Minibinder design against a Nostoc type I restriction endonuclease

The binder covered a largely nonpolar helix face, together with a neighboring strand and loops, on a type I restriction endonuclease from an unclassified Nostoc. It was an 84-residue minibinder that approached this surface mainly with four strands. All structures and all changes in binding described here came from computation, not experiment.

Target sequence, possibly one domain of the enzyme: MLENAPLLEEAVKLVVLSPLLDLADFYRHPFYITTEEGVEISEEVIIDDEVNTEETKEIIKGKIDVLVLQNQLWLLIIESKRSSFSLAKAIPQALTYMLANPHPENPAYSLVMNGEDFQFMKLIKQDKPMYALSDRFTLYRRENELYKVLDILKKIGQVIS

Starting binder: MEDYKIEMYEFETVDDDGELYYIYVIRIYDKDDDKKDKKKIISVAALLFDSKGNLLDITLARVKKKDAEKYSKLFLEIYKKEVQ

Computed backbone of the complex, before any changes:
């Protein structure tokens, strides 16, 4: 049983993502996993001290690691020293990967995650591409939310296999 | 002088605080491969703007780190031409 420790850099992949992929059966034939080169991200955060009322700027650094299933599901993992990066930071990256796919007839999906939250994306390729976002799912709510993530992963697996 | 075809797609997103952002995805592909059945995509980028029109970030797909600055400048020039 893991204690309530913060999810540090690289821990999200080992503690959260890898078990989900295993439970979804994605480590077995016919599925194959590849990678995309990861990217560094940063965010300028204004820190207000209520006591001093002084404003301080801080640069928070993180990275996005990318795993790819069947060239149809992009798993974007945001990792940082702080687990506060918004999932929205990865949406532009996910769109670039999904729109780089030369097969517009195939549905394309992304799952964006950080240490706490998950959100799925679906790209619909018609005359003009559109995308849809799922509800946001979070780890620290009841098990139902992680089960919902797993259920969606299994459904996507049935579509892309 | 270059014979590339350029496609640009516009998307919107909203962050957790309800702030609106614009995402322009630009796709470059070889004009000679502009046949119905297949396209050879050369590069794709996403440009992220806040609601005031400020460029916040440029995201590149499948570009080596050594080429990132070159491609970021290229995509920004493309965006400016398409908007202007």
């Amino acid at each position: 049983m893991l204690e309530n420790a913060p999810l540090l850099e690289e821990a999200v992949k080992l503690v959260v993502l890898s078990p989900l992929l295993d439970l979804a059966d994605f480590y077995r034939h016919p599925f194959y996993i590849t990678t995309e080169e990861g990217v560094e991200i940063s965010e300028e955060v204004i820190i207000d001290d209520e006591v001093n009322t002084e404003e301080t700027k801080e640069i928070i650094k993180g990275k996005i690691d990318v795993l790819v299933l069947q060239n149809q599901l992009w798993l974007l993992i945001i990792e940082s020293k702080r687990s506060s990066f918004s999932l929205a930071k990865a949406i532009p990256q996910a769109l670039t990967y999904m729109l780089a796919n030369p097969h517009p007839e195939n549905p394309a999906y992304s799952l964006v995650m950080n240490g706490e939250d998950f959100q799925f994306m679906k790209l619909i390729k018609q005359d003009k591409p559109m995308y849809a976002l799922s509800d946001r799912f979070t780890l620290y709510r009841r098990e139902n939310e992680l089960y919902k993530v797993l259920d969606i992963l299994k459904k996507i697996g049935q579509v892309i296999s | 002088m270059e014979d590339y075809k350029i496609e640009m797609y516009e998307f919107e997103t909203v962050d957790d605080d309800g702030e609106l952002y614009y995402i322009y995805v630009i796709r470059i592909y070889d004009k000679d491969d502009d046949k119905k059945d297949k396209k050879k995509i050369i590069s794709v980028a996403a440009l992220l703007f806040d609601s005031k029109g400020n460029l916040l970030d440029i995201t590149l797909a499948r570009v080596k780190k050594k080429d990132a600055e070159k491609y970021s400048k290229l995509f920004l020039e493309i965006y400016k031409k398409e908007v202007q």

Every mutation was made in the binder, and each mutant was built on and compared with the current lead, initially the starting design.

1. A46G removed the strand 3 methyl group that rested on target P92. The predicted interaction with the target was greatly strengthened, and this mutant became the current lead. The binder shifted, the G46 backbone hydrogen-bonded to target T96, and binder T59 moved from P92 onto T96. Glycine probably let the strand lie closer to the helix, outweighing the lost bonds from binder L60 to target Q93 and binder R62 to target E36.

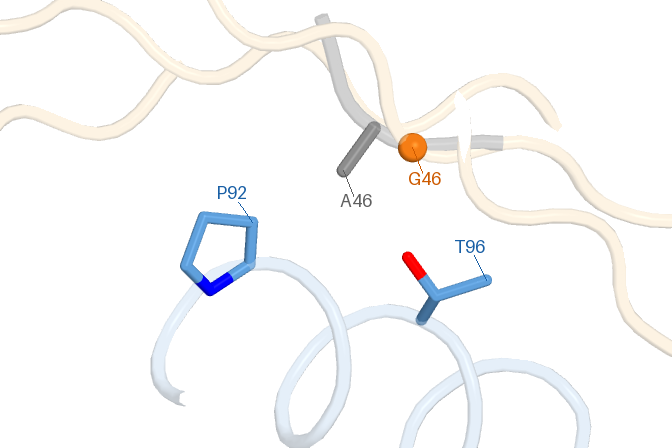
A46G beside target P92 and T96, with the old side chain in gray, the new residue in orange and target residues in blue. Here and below, any dashes link polar atoms that lie close in one sampled model; only those that persist from model to model count as bonds in the text.

2. R27F and D57R were combined. R27, on strand 2, had lain against target L99 and hydrogen-bonded to its backbone, while D57, on strand 4, only grazed target Q93. Modelled recognition of the target was far poorer than in the current lead. No reliable pose emerged. Phenylalanine cannot make arginine's hydrogen bond, but the charge reversal at 57 may also have contributed.

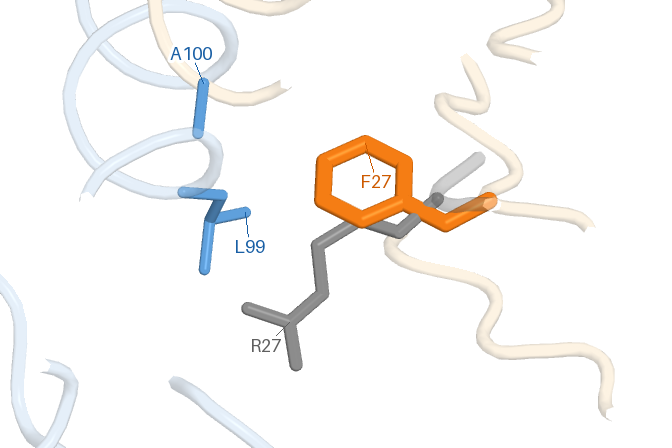
R27F near target L99 and A100, with the mutant laid onto the earlier pose.

3. E12V changed a strand 1 residue whose backbone bonded to target Y131, and R62V changed a loop residue that brushed target A100 and P102. Affinity was estimated to be lower than the current lead's. V12 kept the bond, and V62 formed a backbone hydrogen bond with target E40 in a shifted pose. These contacts did not explain the loss.

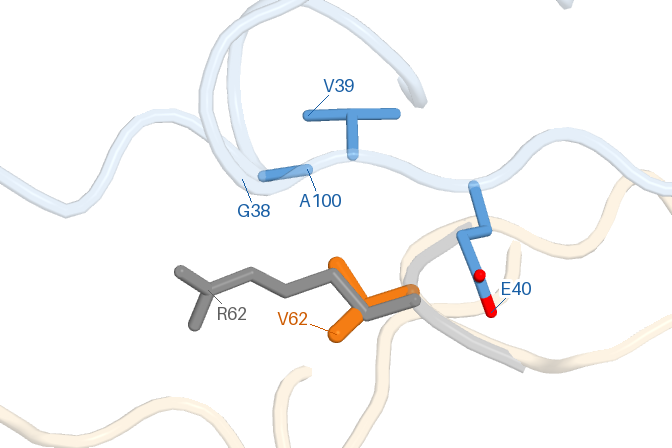
R62V near target G38, V39, E40 and A100, with the old binder laid onto the new pose.

4. A61E put an acid in place of the strand 4 alanine that sat against target Y97. The computed verdict was strongly detrimental. E61 still touched Y97, but the binder moved, and its V44, G46 and T59 lost contacts with target A100 and T96. The longer, charged side chain probably pushed the sheet away from the helix.

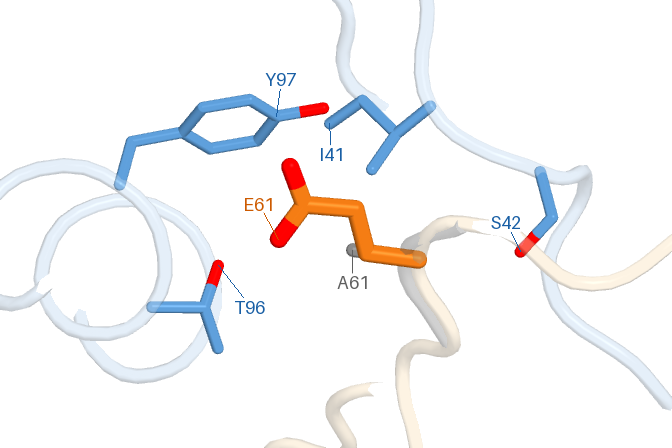
A61E near target I41, S42, T96 and Y97, with the old binder laid onto the new pose.

5. R27F and R62V were paired, replacing the arginine bonded to target L99 and the one skimming target A100 and P102. The prediction was a large loss in affinity. In an altered pose, F27 lay on L99 and A100 without the hydrogen bond, V62 had no lasting contact, and binder A61 left target Y97. Both mutants containing R27F fared very poorly, which cast suspicion on it, although it was never tested alone.

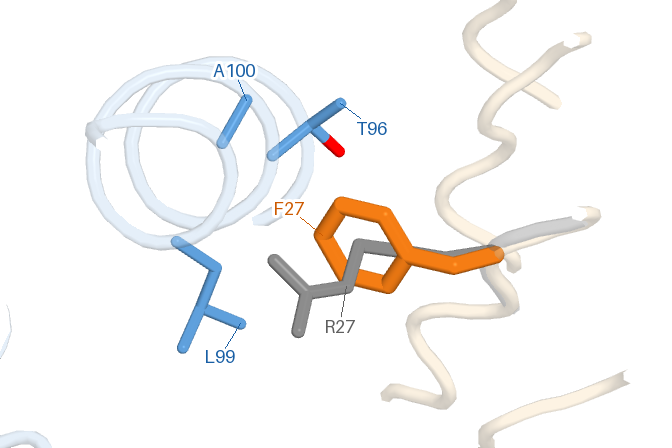
R27F near target T96, L99 and A100, with the old binder laid onto the new pose.

6. V25T exchanged a methyl for a hydroxyl at a strand 2 position touching target L99. According to the model, this likely diminished binding. T25 kept the contact, so the probable cost was placing a polar group against leucine with no hydrogen bond to compensate.

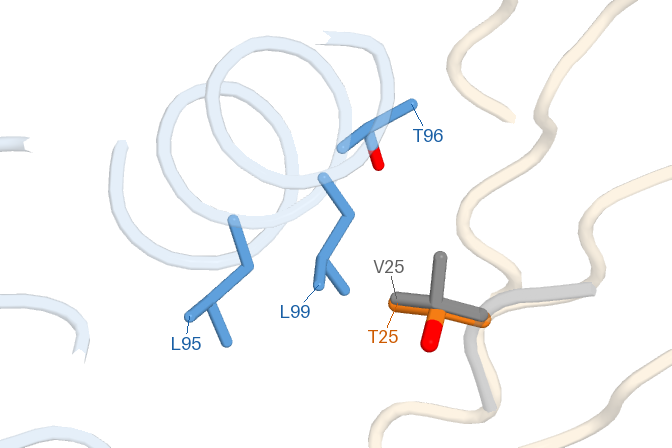
V25T near target L95, T96 and L99.

7. T59S trimmed a methyl from the strand 4 residue spanning target Q93, T96 and Y97. The modelled interaction was weakened. S59 still met Q93 and T96 and gained a hydrogen bond to Q93, but no longer reached Y97. The methyl's packing seemed to be worth more than the new bond.

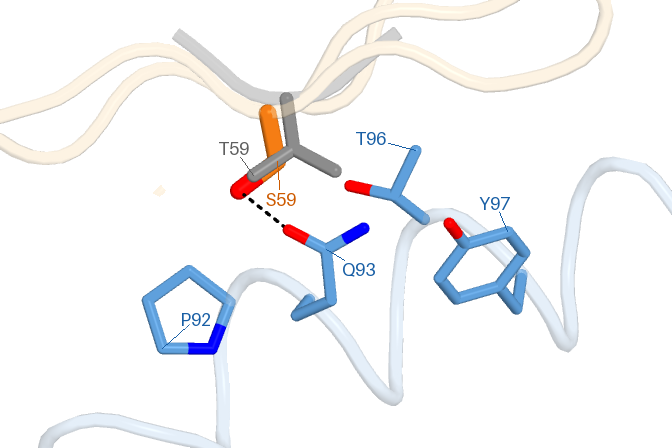
T59S near target P92, Q93, T96 and Y97.

8. F11T and K65E were made together. F11, on strand 1, had been nestled among target L95, L99, P129, M130 and Y131, whereas K65, in helix 1, scarcely met target E37. Predicted recognition was poorer than in the current lead. T11 retained only Y131, E65 grazed target S42, and binder I23 lost target L95 as the pose changed. Emptying the nonpolar patch was the likelier cause, though the mutations were not separated.

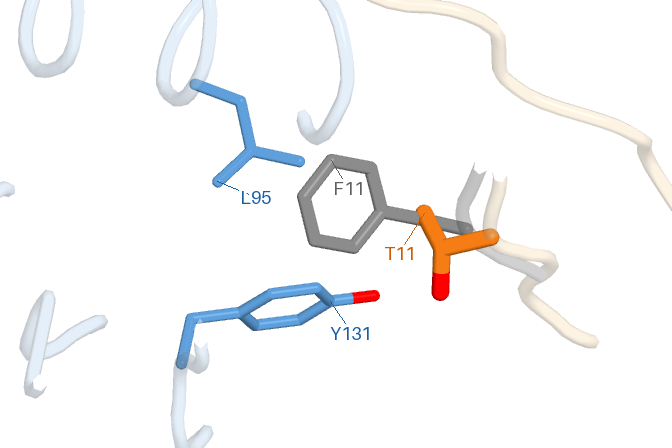
F11T near target L95 and Y131, with the old binder laid onto the new pose.

9. V44I added a carbon to the strand 3 valine resting on target A100. Estimated affinity fell far below the current lead's. I44 reached target T96 and L99 as well, and in the shifted pose binder K38 met target P102 and binder R62 regained its salt bridge to target E36. The added contacts did not account for the loss, but the extra bulk may have spoiled the sheet's close fit.

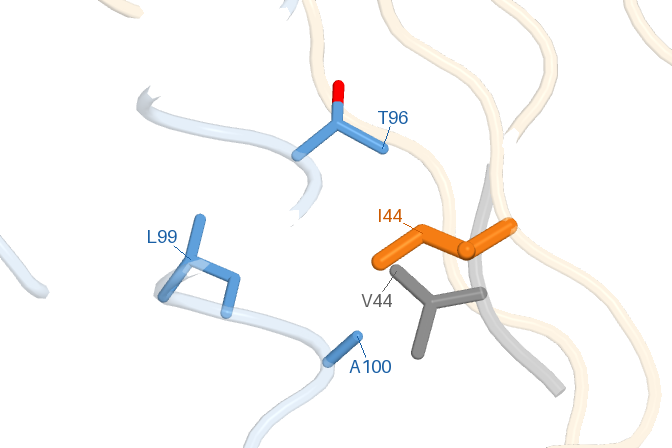
V44I near target T96, L99 and A100.

10. A61M placed a long nonpolar side chain where alanine had touched target Y97. The model judged it detrimental. M61 spread over target V39, T96, Y97 and A100, and the binder moved. Together with A61E, this suggested that the site had little room and tolerated charge even less than bulk.

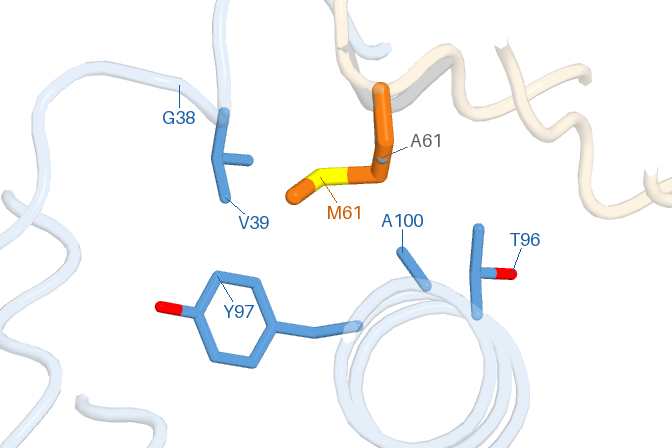
A61M near target G38, V39, T96, Y97 and A100, with the old binder laid onto the new pose.

11. Y9L altered the strand 1 tyrosine lying on target P129, while R27Q shortened the arginine bonded to the backbone of target L99. Essentially no change in affinity was predicted, and the current lead was kept. L9 touched both L99 and P129, and Q27 kept the hydrogen bond but not the packing. Position 27 may have needed a donor more than a charge, unless the two mutations offset each other.

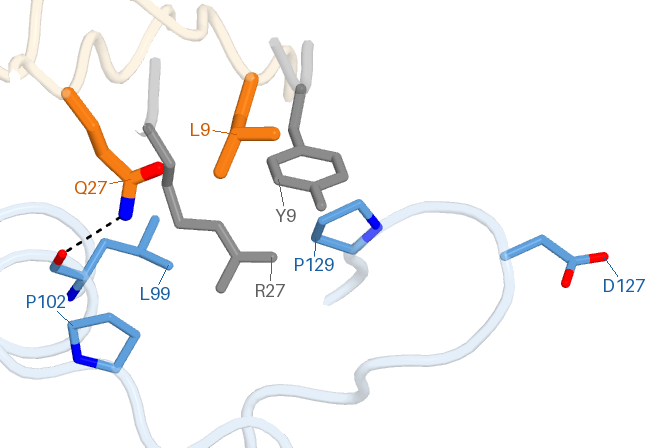
Y9L and R27Q near target L99, P102, D127 and P129.

12. V25I and G46H enlarged the valine on target L99 and the glycine bonded to target T96. The model indicated that binding was likely much diminished. It found no dependable pose. Histidine was the natural suspect, since even alanine had been less favorable at 46, but V25I could not be cleared.

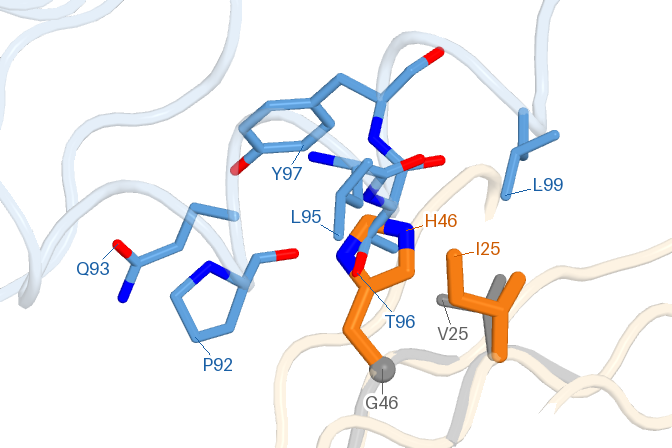
V25I and G46H near target P92, Q93, L95, T96, Y97 and L99, with the mutant laid onto the earlier pose.

13. E12Y changed the residue whose backbone bonded to target Y131, and D16T replaced a loop aspartate that hydrogen-bonded to target S86 and formed a salt bridge with target R136. The computed interaction was weakened. The pose shifted and Y12 kept the backbone bond, but T16 merely leaned on R136. Losing the aspartate's polar contacts was a plausible cause, although E12Y may have shared responsibility.

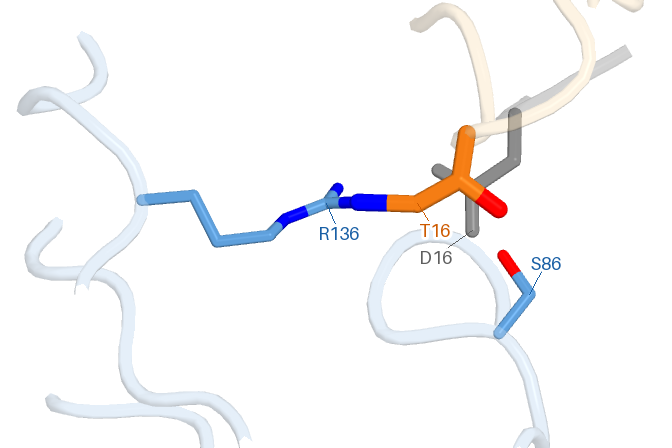
D16T near target S86 and R136.

14. I23L reshaped a strand 2 residue touching target P92 and L95, and L48N made a strand 3 neighbor of P92 polar. Predicted recognition improved, and this mutant became the current lead. Both new residues kept their predecessors' partners, while the pose shifted and binder G46 lost its bond to target T96. The contacts offered no clear reason for the gain.

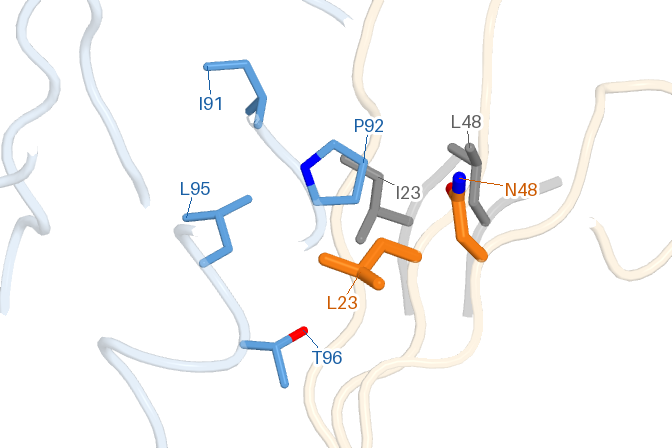
I23L and L48N near target I91, P92, L95 and T96.

15. G46S added a small polar side chain to the glycine, which now only grazed target T96. Affinity was estimated to be much lower than the current lead's. S46 hydrogen-bonded to T96, binder T59 bonded to target Q93, and binder F11 reached target M130. However, binder N48 lost target P92 and T59 lost target Y97. As with alanine, a side chain here probably hindered close approach.

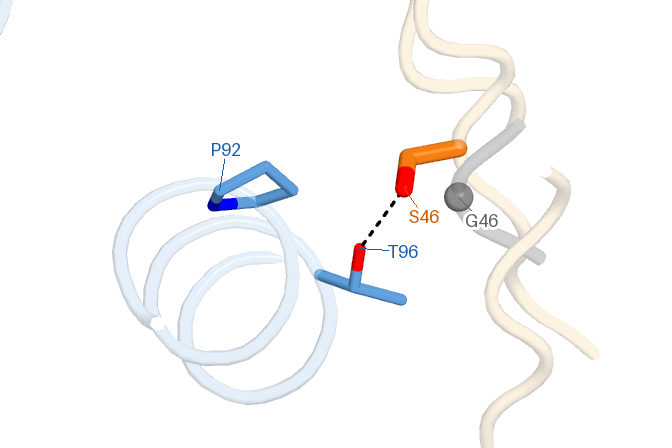
G46S near target P92 and T96.

16. L23I restored isoleucine at the position contacting target P92 and L95. The computed verdict was inconsequential, so the current lead retained leucine. I23 kept both partners. Binder F11, T13 and V25 gained contacts with target M130, Y131 and L95, respectively, while binder D16 lost its bond to target S86. Because this reversal cost little or nothing, L48N probably supplied the gain in mutant 14.

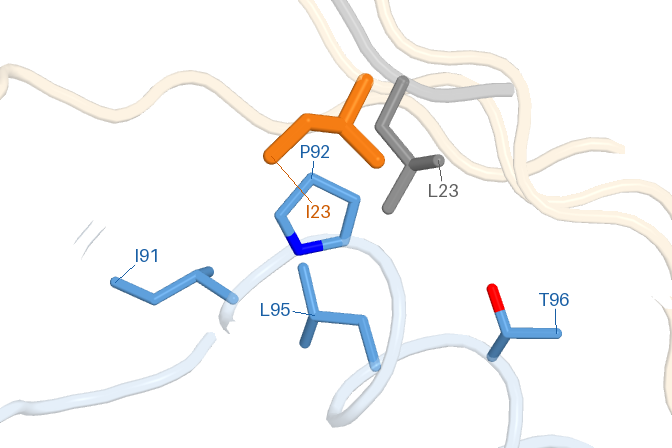
L23I near target I91, P92, L95 and T96.

17. Y9F removed the hydroxyl from the ring lying on target P129. No appreciable change in affinity was predicted, and the mutation was not kept. F9 held the same contact, suggesting that the hydroxyl contributed little.

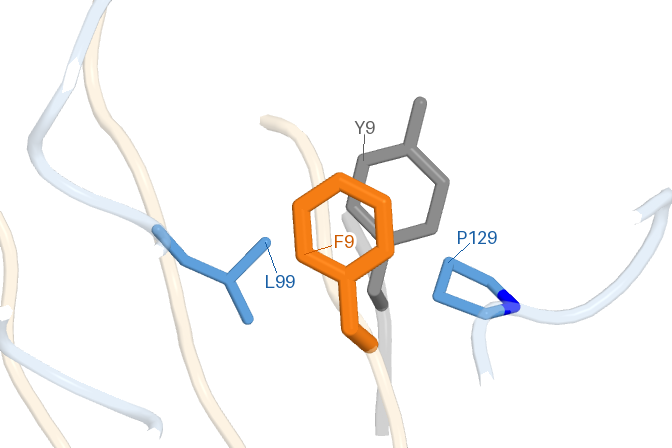
Y9F near target L99 and P129.

The best design overall was mutant 14, carrying A46G, I23L and L48N. It had a confidently modelled interface and was predicted to bind far better than the starting design.

Final binder: MEDYKIEMYEFETVDDDGELYYLYVIRIYDKDDDKKDKKKIISVAGLNFDSKGNLLDITLARVKKKDAEKYSKLFLEIYKKEVQ

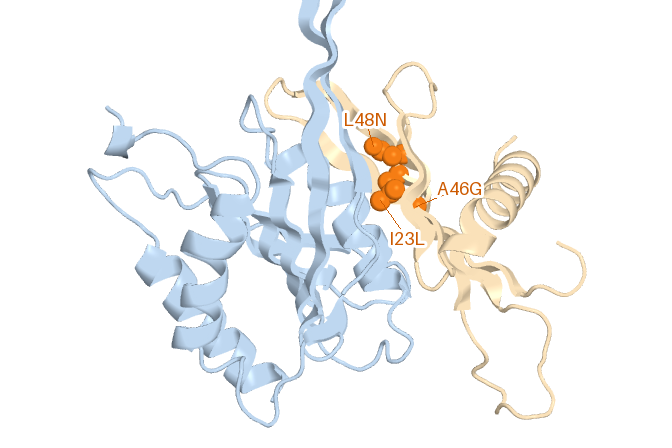
The final complex, with the target in pale blue, the binder in pale orange and side chains that differ from the start as orange spheres.

The predictions favored a sheet lying close against the target helix from P92 to A100. On the binder, that meant glycine at 46, alanine at 61, valine at 44 and threonine at 59. Nonpolar residues suited the target's L95 and L99, with phenylalanine at binder position 11, valine at 25, and leucine or isoleucine at 23. Position 9 accepted either aromatic residue tried, and apparently leucine, while asparagine seemed preferable to leucine at 48.

Less certainly, the predictions favored aspartate at binder position 16, facing target S86 and R136, and a hydrogen-bond donor at 27, although R27 was not among the final design's contacts. The backbone bond from position 12 to target Y131 survived both substitutions tried. The main things to avoid were added bulk at 44, 46 and 61, charge at 61 and a polar group at 25, since extra contacts often failed to improve predicted binding.